# Mutations in a minibinder against PdxT

The target was pyridoxal 5'-phosphate synthase subunit PdxT.

Target sequence: MIGILGLQGDYAAHGKMLDALAVESRVVKKPDQLSTVDGLIFPGGESTTLIKLMDSWEFWAPLRDFAADGNPIFGTCAGMILLAQGVSNPSQKSLGLIDIDVERNSYGRQVDSFEGTGVWAADGQPRSLPMIFIRAPRIARLGDGVAALATCGDDVVVARQGQVLVASFHPELTSDLSIHRYFVDMVGR

Starting binder sequence: NDDSIERFIRAAMSALESDPNPRPIARHLLRFVKSQKKRVDPSNKRMLAFLDESIAELEELLQ

Nothing was measured in the lab, so every structure and outcome described here is a computed prediction.

## Trial 1: N1->S

For this binder, N1->S was predicted to help binding. At the binder's N-terminus, asparagine had only rested against target L142. Serine formed a backbone-to-backbone hydrogen bond with L142, and it both touched and hydrogen-bonded to target D144. A small hydroxyl side chain suits an exposed carboxylate, and the new bonds probably steadied the chain end. This variant became the parent, the best design so far and the basis for the next mutation.

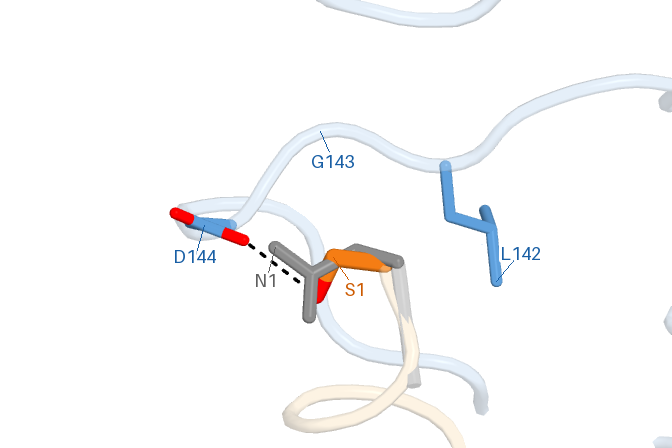
N1->S near target L142, G143 and D144, with the old side chain in gray, the new one in orange and target residues in blue. In every panel, a dashed line is a polar contact in that particular model; the text follows the consensus of the predictions, so the two can differ.

## Trial 2: H28->F

H28->F, in the binder's second helix, disfavored binding in the prediction. Histidine and phenylalanine both lay against the target strand residues T117 and V119, so the contacts did not explain the decline. A larger, more hydrophobic ring reached no new partner, and the parent kept H28.

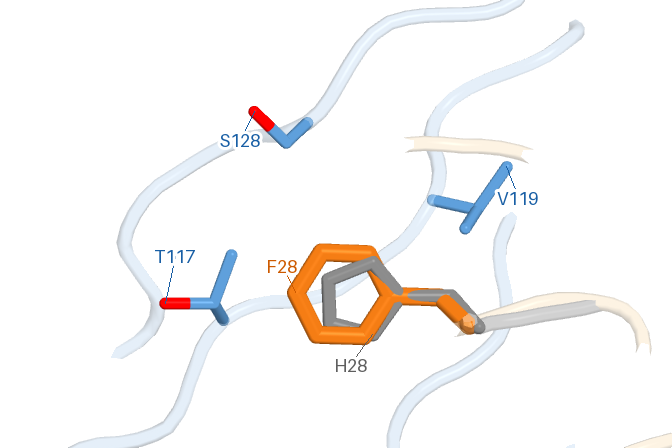
H28->F beside target T117, V119 and S128.

## Trial 3: R39->Y

For the R39->Y variant, the predicted strength of binding shrank. Farther along the second helix, arginine had formed a salt bridge with target D155 and a hydrogen bond to the backbone of target D154. Tyrosine made no lasting contact, and binder S35 also lost its hydrogen bond to the D154 backbone. Arginine's reach toward these acidic residues apparently outweighed any repulsion from nearby target R138. R39 was retained.

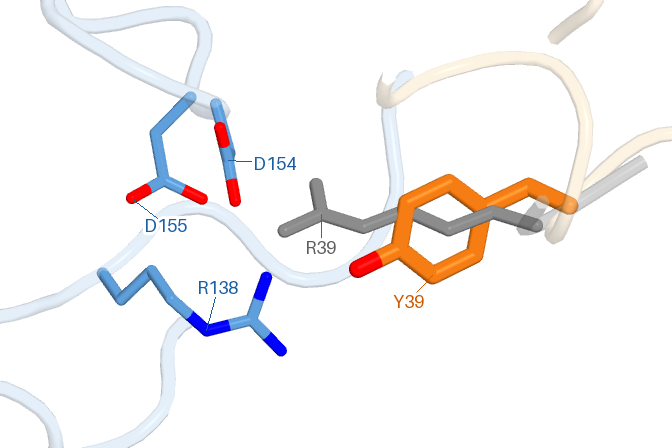
R39->Y with target R138, D154 and D155.

## Trial 4: A12->H

With A12->H in place, the binder was predicted to underperform the parent by a wide margin. Alanine, in the first helix, only grazed target P126, and the histidine variant could not be placed reliably on the target. A residue with little contact may still occupy a tight space, and an imidazole ring was probably too large here. The mutation was dropped.

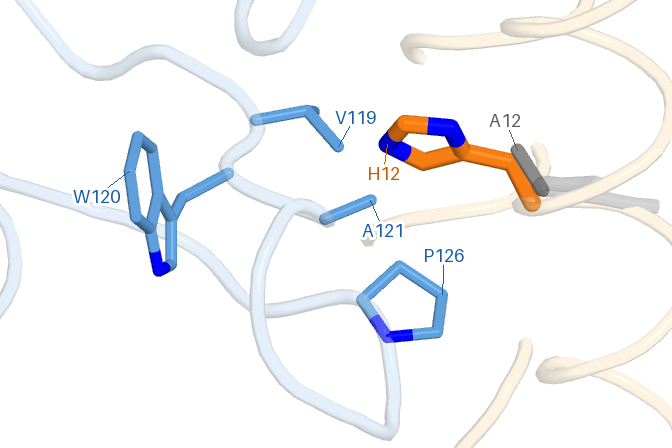
A12->H near target V119, W120, A121 and P126.

## Trial 5: I25->Q

I25->Q was computed to hinder binding severely. From the second helix, isoleucine had nestled against target V119, P126, R127 and S128, whereas glutamine left the binding arrangement uncertain. Valine and proline offer nonpolar surfaces, and covering them with an amide likely cost water contacts without supplying hydrogen bonds in return. I25 stayed.

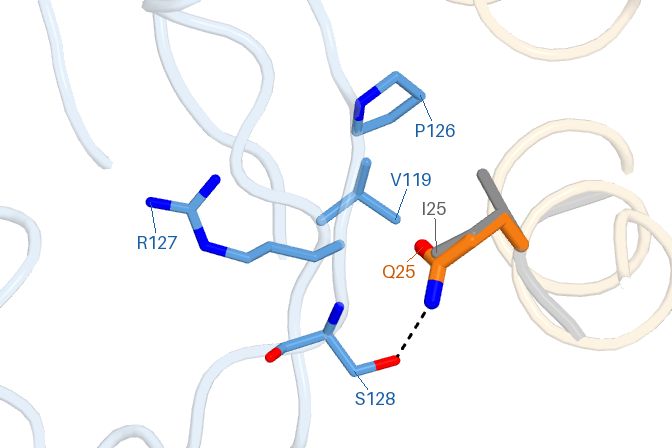
I25->Q among target V119, P126, R127 and S128.

## Trial 6: R31->L

R31->L, within the binder's second helix, was predicted to disfavor binding. Arginine had lain against G153 in a target loop and formed a salt bridge with the adjacent D154. Leucine merely brushed D154, and the hydrogen bond from binder S35 to that residue's backbone disappeared. A hydrocarbon cannot pair with a carboxylate, so the missing charge was a likely cause. The parent was unchanged.

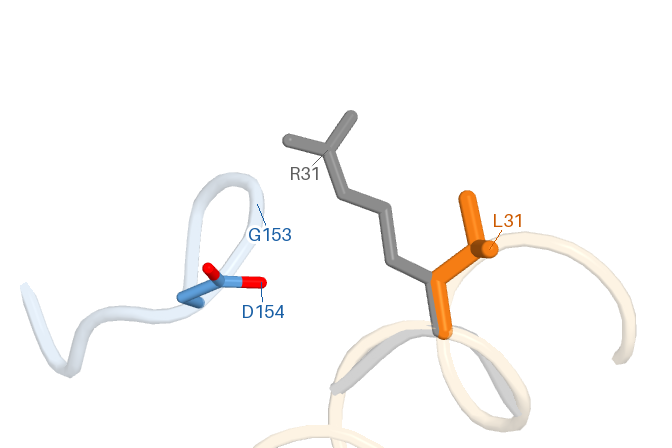
R31->L beside target G153 and D154.

## Trial 7: F32->Y

For the F32->Y variant, the expected strength of binding fell sharply. Phenylalanine, in the second helix, had sat against target T151, D154, D155 and V156. Tyrosine adds only a hydroxyl, yet no dependable complex emerged. The ring probably fitted so closely that its tip had neither room nor a partner for a polar group. F32 was kept.

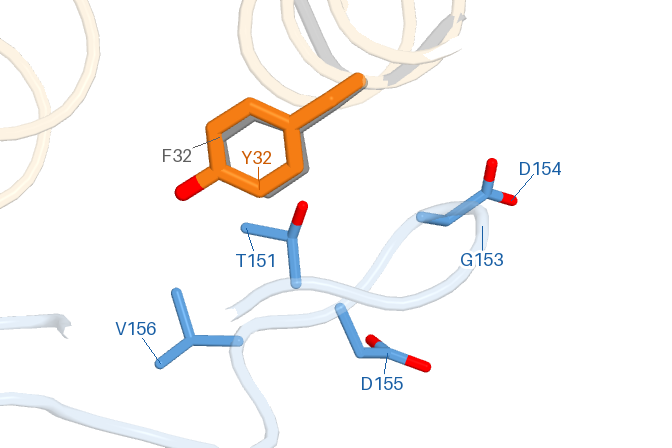
F32->Y, with the variant laid onto the earlier design's pose, beside target T151, G153, D154, D155 and V156.

## Trial 8: R31->M

With R31->M in place, the binder fell short of the parent in the prediction. Methionine preserved the contact with target G153 that leucine had lost, but it could not replace the salt bridge to target D154. The hydrogen bond from binder S35 was again absent. Imitating arginine's long, flexible stem was evidently insufficient without its charged tip, and R31 remained.

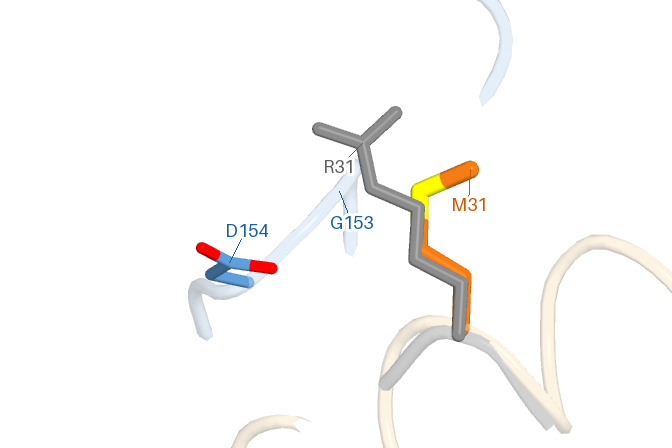
R31->M next to target G153 and D154.

## Trial 9: F8->W

For this binder, F8->W was predicted to hinder binding. Phenylalanine, in the first helix, had covered target A121 and the strand residues A148, L149, A150 and T151. Tryptophan kept these partners and added target V119, but other binder residues changed theirs. H28 left target T117, touched G118 and C152 and hydrogen-bonded to T151, while S35 lost its bond to target D154. The larger ring may have nudged the helices out of their preferred seating, and the mutation was discarded.

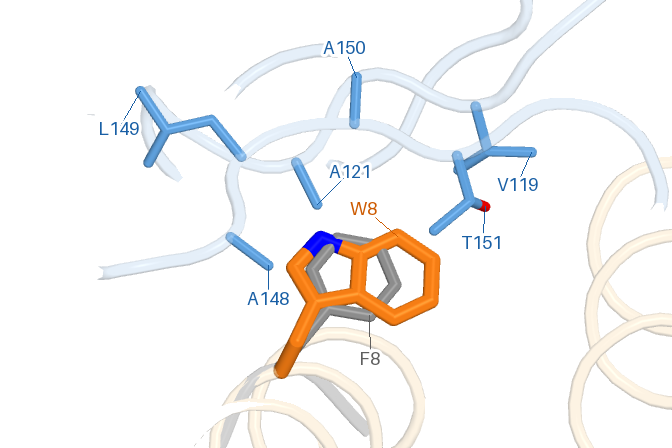
F8->W against target V119, A121, A148, L149, A150 and T151.

## Trial 10: H28->M

H28->M strongly favored binding in the prediction. Methionine retained histidine's contacts with target T117 and V119 and also reached G118 and S128. Since phenylalanine had fared worse here, hydrophobicity alone was an unlikely explanation. A flexible, unbranched chain could probably follow the strand surface more closely than either rigid ring. The M28 variant became the parent.

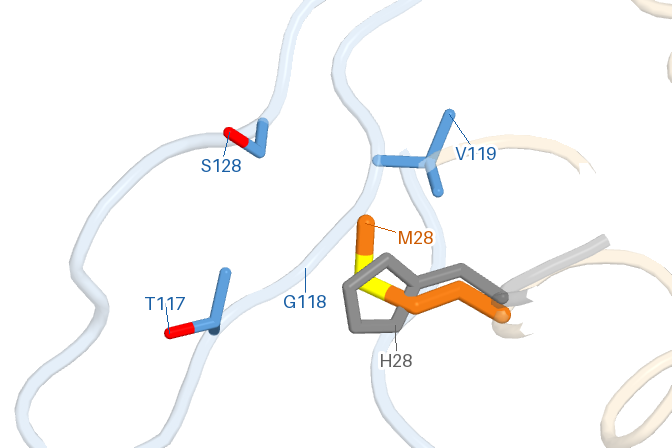
H28->M with target T117, G118, V119 and S128.

## Trial 11: A15->N

For the A15->N variant, computed binding strength shrank greatly. Alanine, in the first helix, had fitted against Q125 and P126 in a target loop, and with asparagine the binder had no well-defined position on the target. The larger, polar side chain may have crowded the loop, and asparagine is also less comfortable in a helix. A15 was retained.

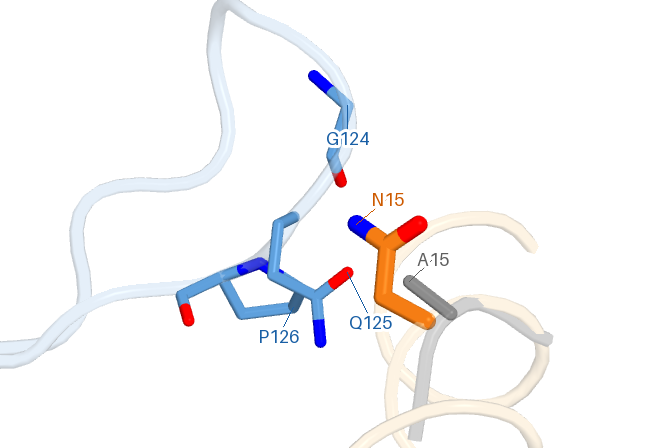
A15->N, with the variant laid onto the earlier design's pose, near target G124, Q125 and P126.

## Trial 12: R31->Q

With R31->Q in place, the binder was predicted to perform far below the parent. Glutamine still touched target G153, and it replaced the salt bridge to target D154 with a hydrogen bond. Like leucine and methionine, it lacked a positive charge, which suggested that charge mattered here. The contacts did not explain why this loss was so large. The mutation was not kept.

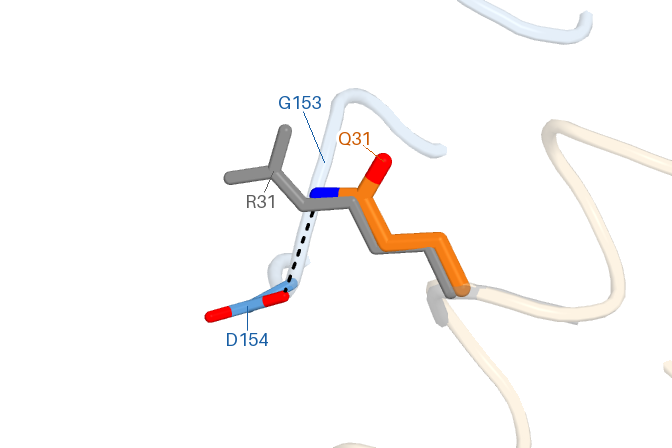
R31->Q facing target G153 and D154.

## Trial 13: S35->A

S35->A was predicted to help binding. Serine, in the second helix, had touched target D154 and hydrogen-bonded to its backbone, while alanine kept only the touch. The contacts alone did not account for the gain, though alanine's greater preference for helices might have contributed. The result also suggested that losing this hydrogen bond had not been the main problem in earlier variants. A35 was carried forward.

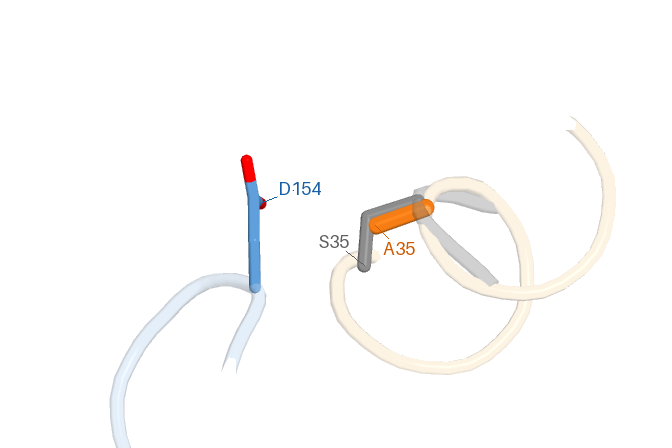
S35->A beside target D154.

## Trial 14: F32->L

F32->L, within the binding region, heavily disfavored modelled binding. Phenylalanine's contacts with target T151, D154, D155 and V156 gave way to an unresolved binding arrangement. Leucine is hydrophobic too, but smaller and branched rather than flat. Together with the tyrosine result, this suggested a site sensitive to the precise shape of the phenyl ring. The parent kept F32.

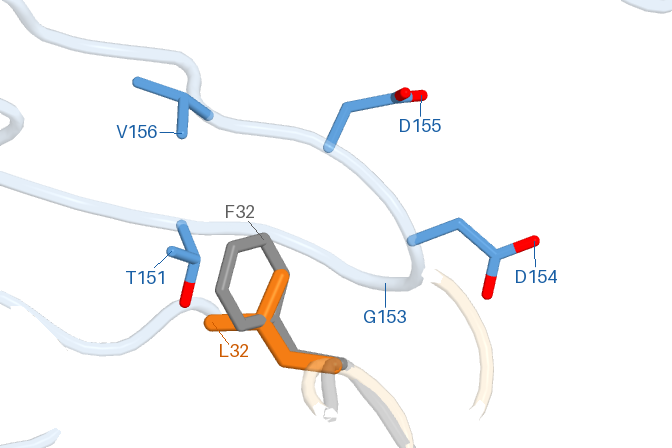
F32->L, with the variant laid onto the earlier design's pose, near target T151, G153, D154, D155 and V156.

## Trial 15: S4->Y

For the S4->Y variant, the predicted strength of binding dropped steeply. Near the start of the first helix, serine had touched target L142 and hydrogen-bonded to the backbones of target G143 and V146. The tyrosine variant found no convincing placement. Serine's bonds implied a close approach to this loop, which probably left too little space for an aromatic ring. The mutation was set aside.

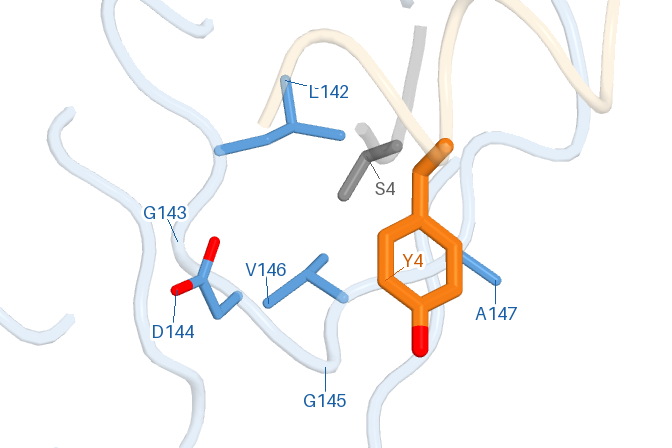
S4->Y near target L142, G143, D144, G145, V146 and A147.

## Trial 16: A35->F

With A35->F in place, the binder was expected to underperform the parent. Phenylalanine, like alanine, touched only target D154. Elsewhere, binder M28 picked up a contact with target S128, but binder R39 moved away from target R138 and lost both its salt bridge to D155 and its hydrogen bond to D154. The ring, one helical turn from R39, may have displaced that arginine. A35 stayed.

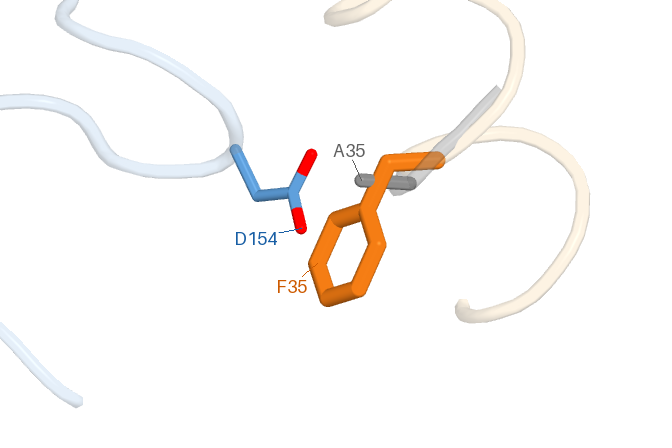
A35->F next to target D154.

## Trial 17: A12->Y

For this binder, A12->Y was predicted to hinder binding greatly. Alanine's glancing contact with target P126 was replaced by a complex too uncertain to interpret. Histidine had done the same, and two different rings behaving alike pointed to a shortage of space. The parent was unchanged.

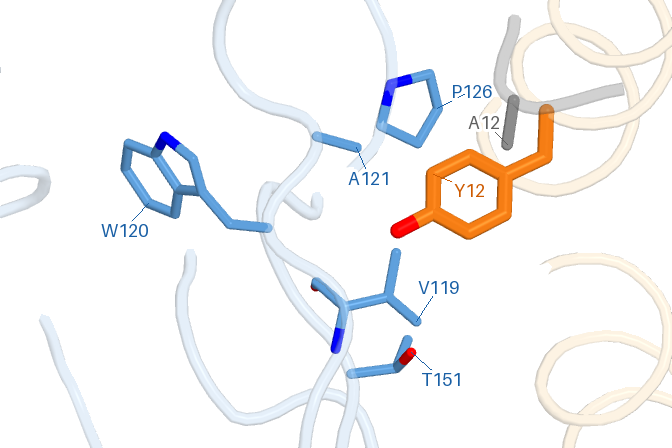
A12->Y with target V119, W120, A121, P126 and T151.

## Trial 18: S4->P

S4->P favored binding in the prediction. Proline rested against target L142 and G143, giving up serine's hydrogen bonds to the target backbone. Binder S1 also lost its contacts with target L142 and D144, and binder D2 came against D144 despite their like charges. These changes did not readily explain the gain. Proline is compact, unlike tyrosine, and often suits the first turn of a helix, so it may have stiffened this end without crowding the loop. The mutation was kept.

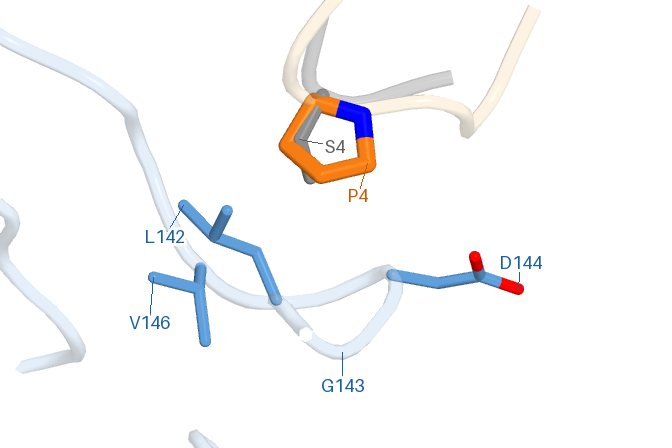
S4->P beside target L142, G143, D144 and V146.

## The final design

The best design overall carried N1->S/S4->P/H28->M/S35->A. It was predicted to bind far better than the starting binder, with a confidently modelled interface.

Final binder sequence: SDDPIERFIRAAMSALESDPNPRPIARMLLRFVKAQKKRVDPSNKRMLAFLDESIAELEELLQ

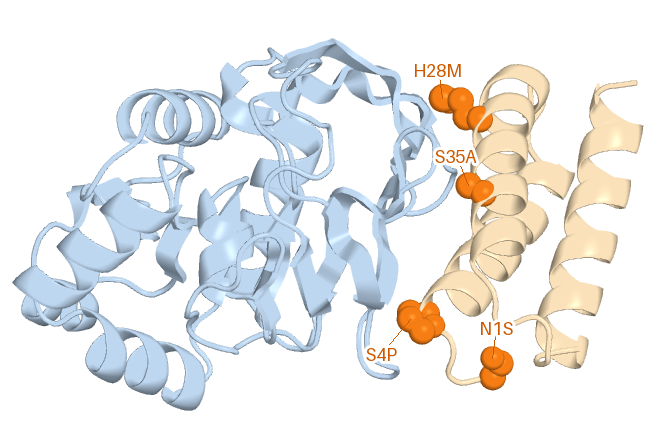
The whole final complex, with the target in pale blue, the binder in pale orange and side chains that differ from the start as orange spheres.

## What PdxT wants from a binder

The predictions favored a closely fitted nonpolar center. Binder F8 covered the target strand around A148 to T151, F32 lay between target T151 and V156, and I25 met target V119 and P126. At binder position 28, flexible methionine across target T117 to V119 was preferred to either ring tried.

At the acidic target residues D154 and D155, the predictions favored arginines at binder positions 31 and 39, with alanine at 35 between them. Binder Q36 also hydrogen-bonded to the D154 backbone, although it was never varied.

Near target P126, alanine was preferred at binder positions 12 and 15. Beside the target loop from L142 to V146, compact proline was favored at binder position 4, and the untested binder R7 supplied hydrogen bonds to the target backbone. Serine helped at position 1, though its contacts did not survive in the final design.

The predictions argued against bulky rings at binder positions 4, 12 and 35, a larger ring at 8, amides at 15 and 25, tyrosine or leucine at 32, and removing the charge at 31 or 39. Fit and charge pairing were better guides than added contacts or hydrogen bonds alone.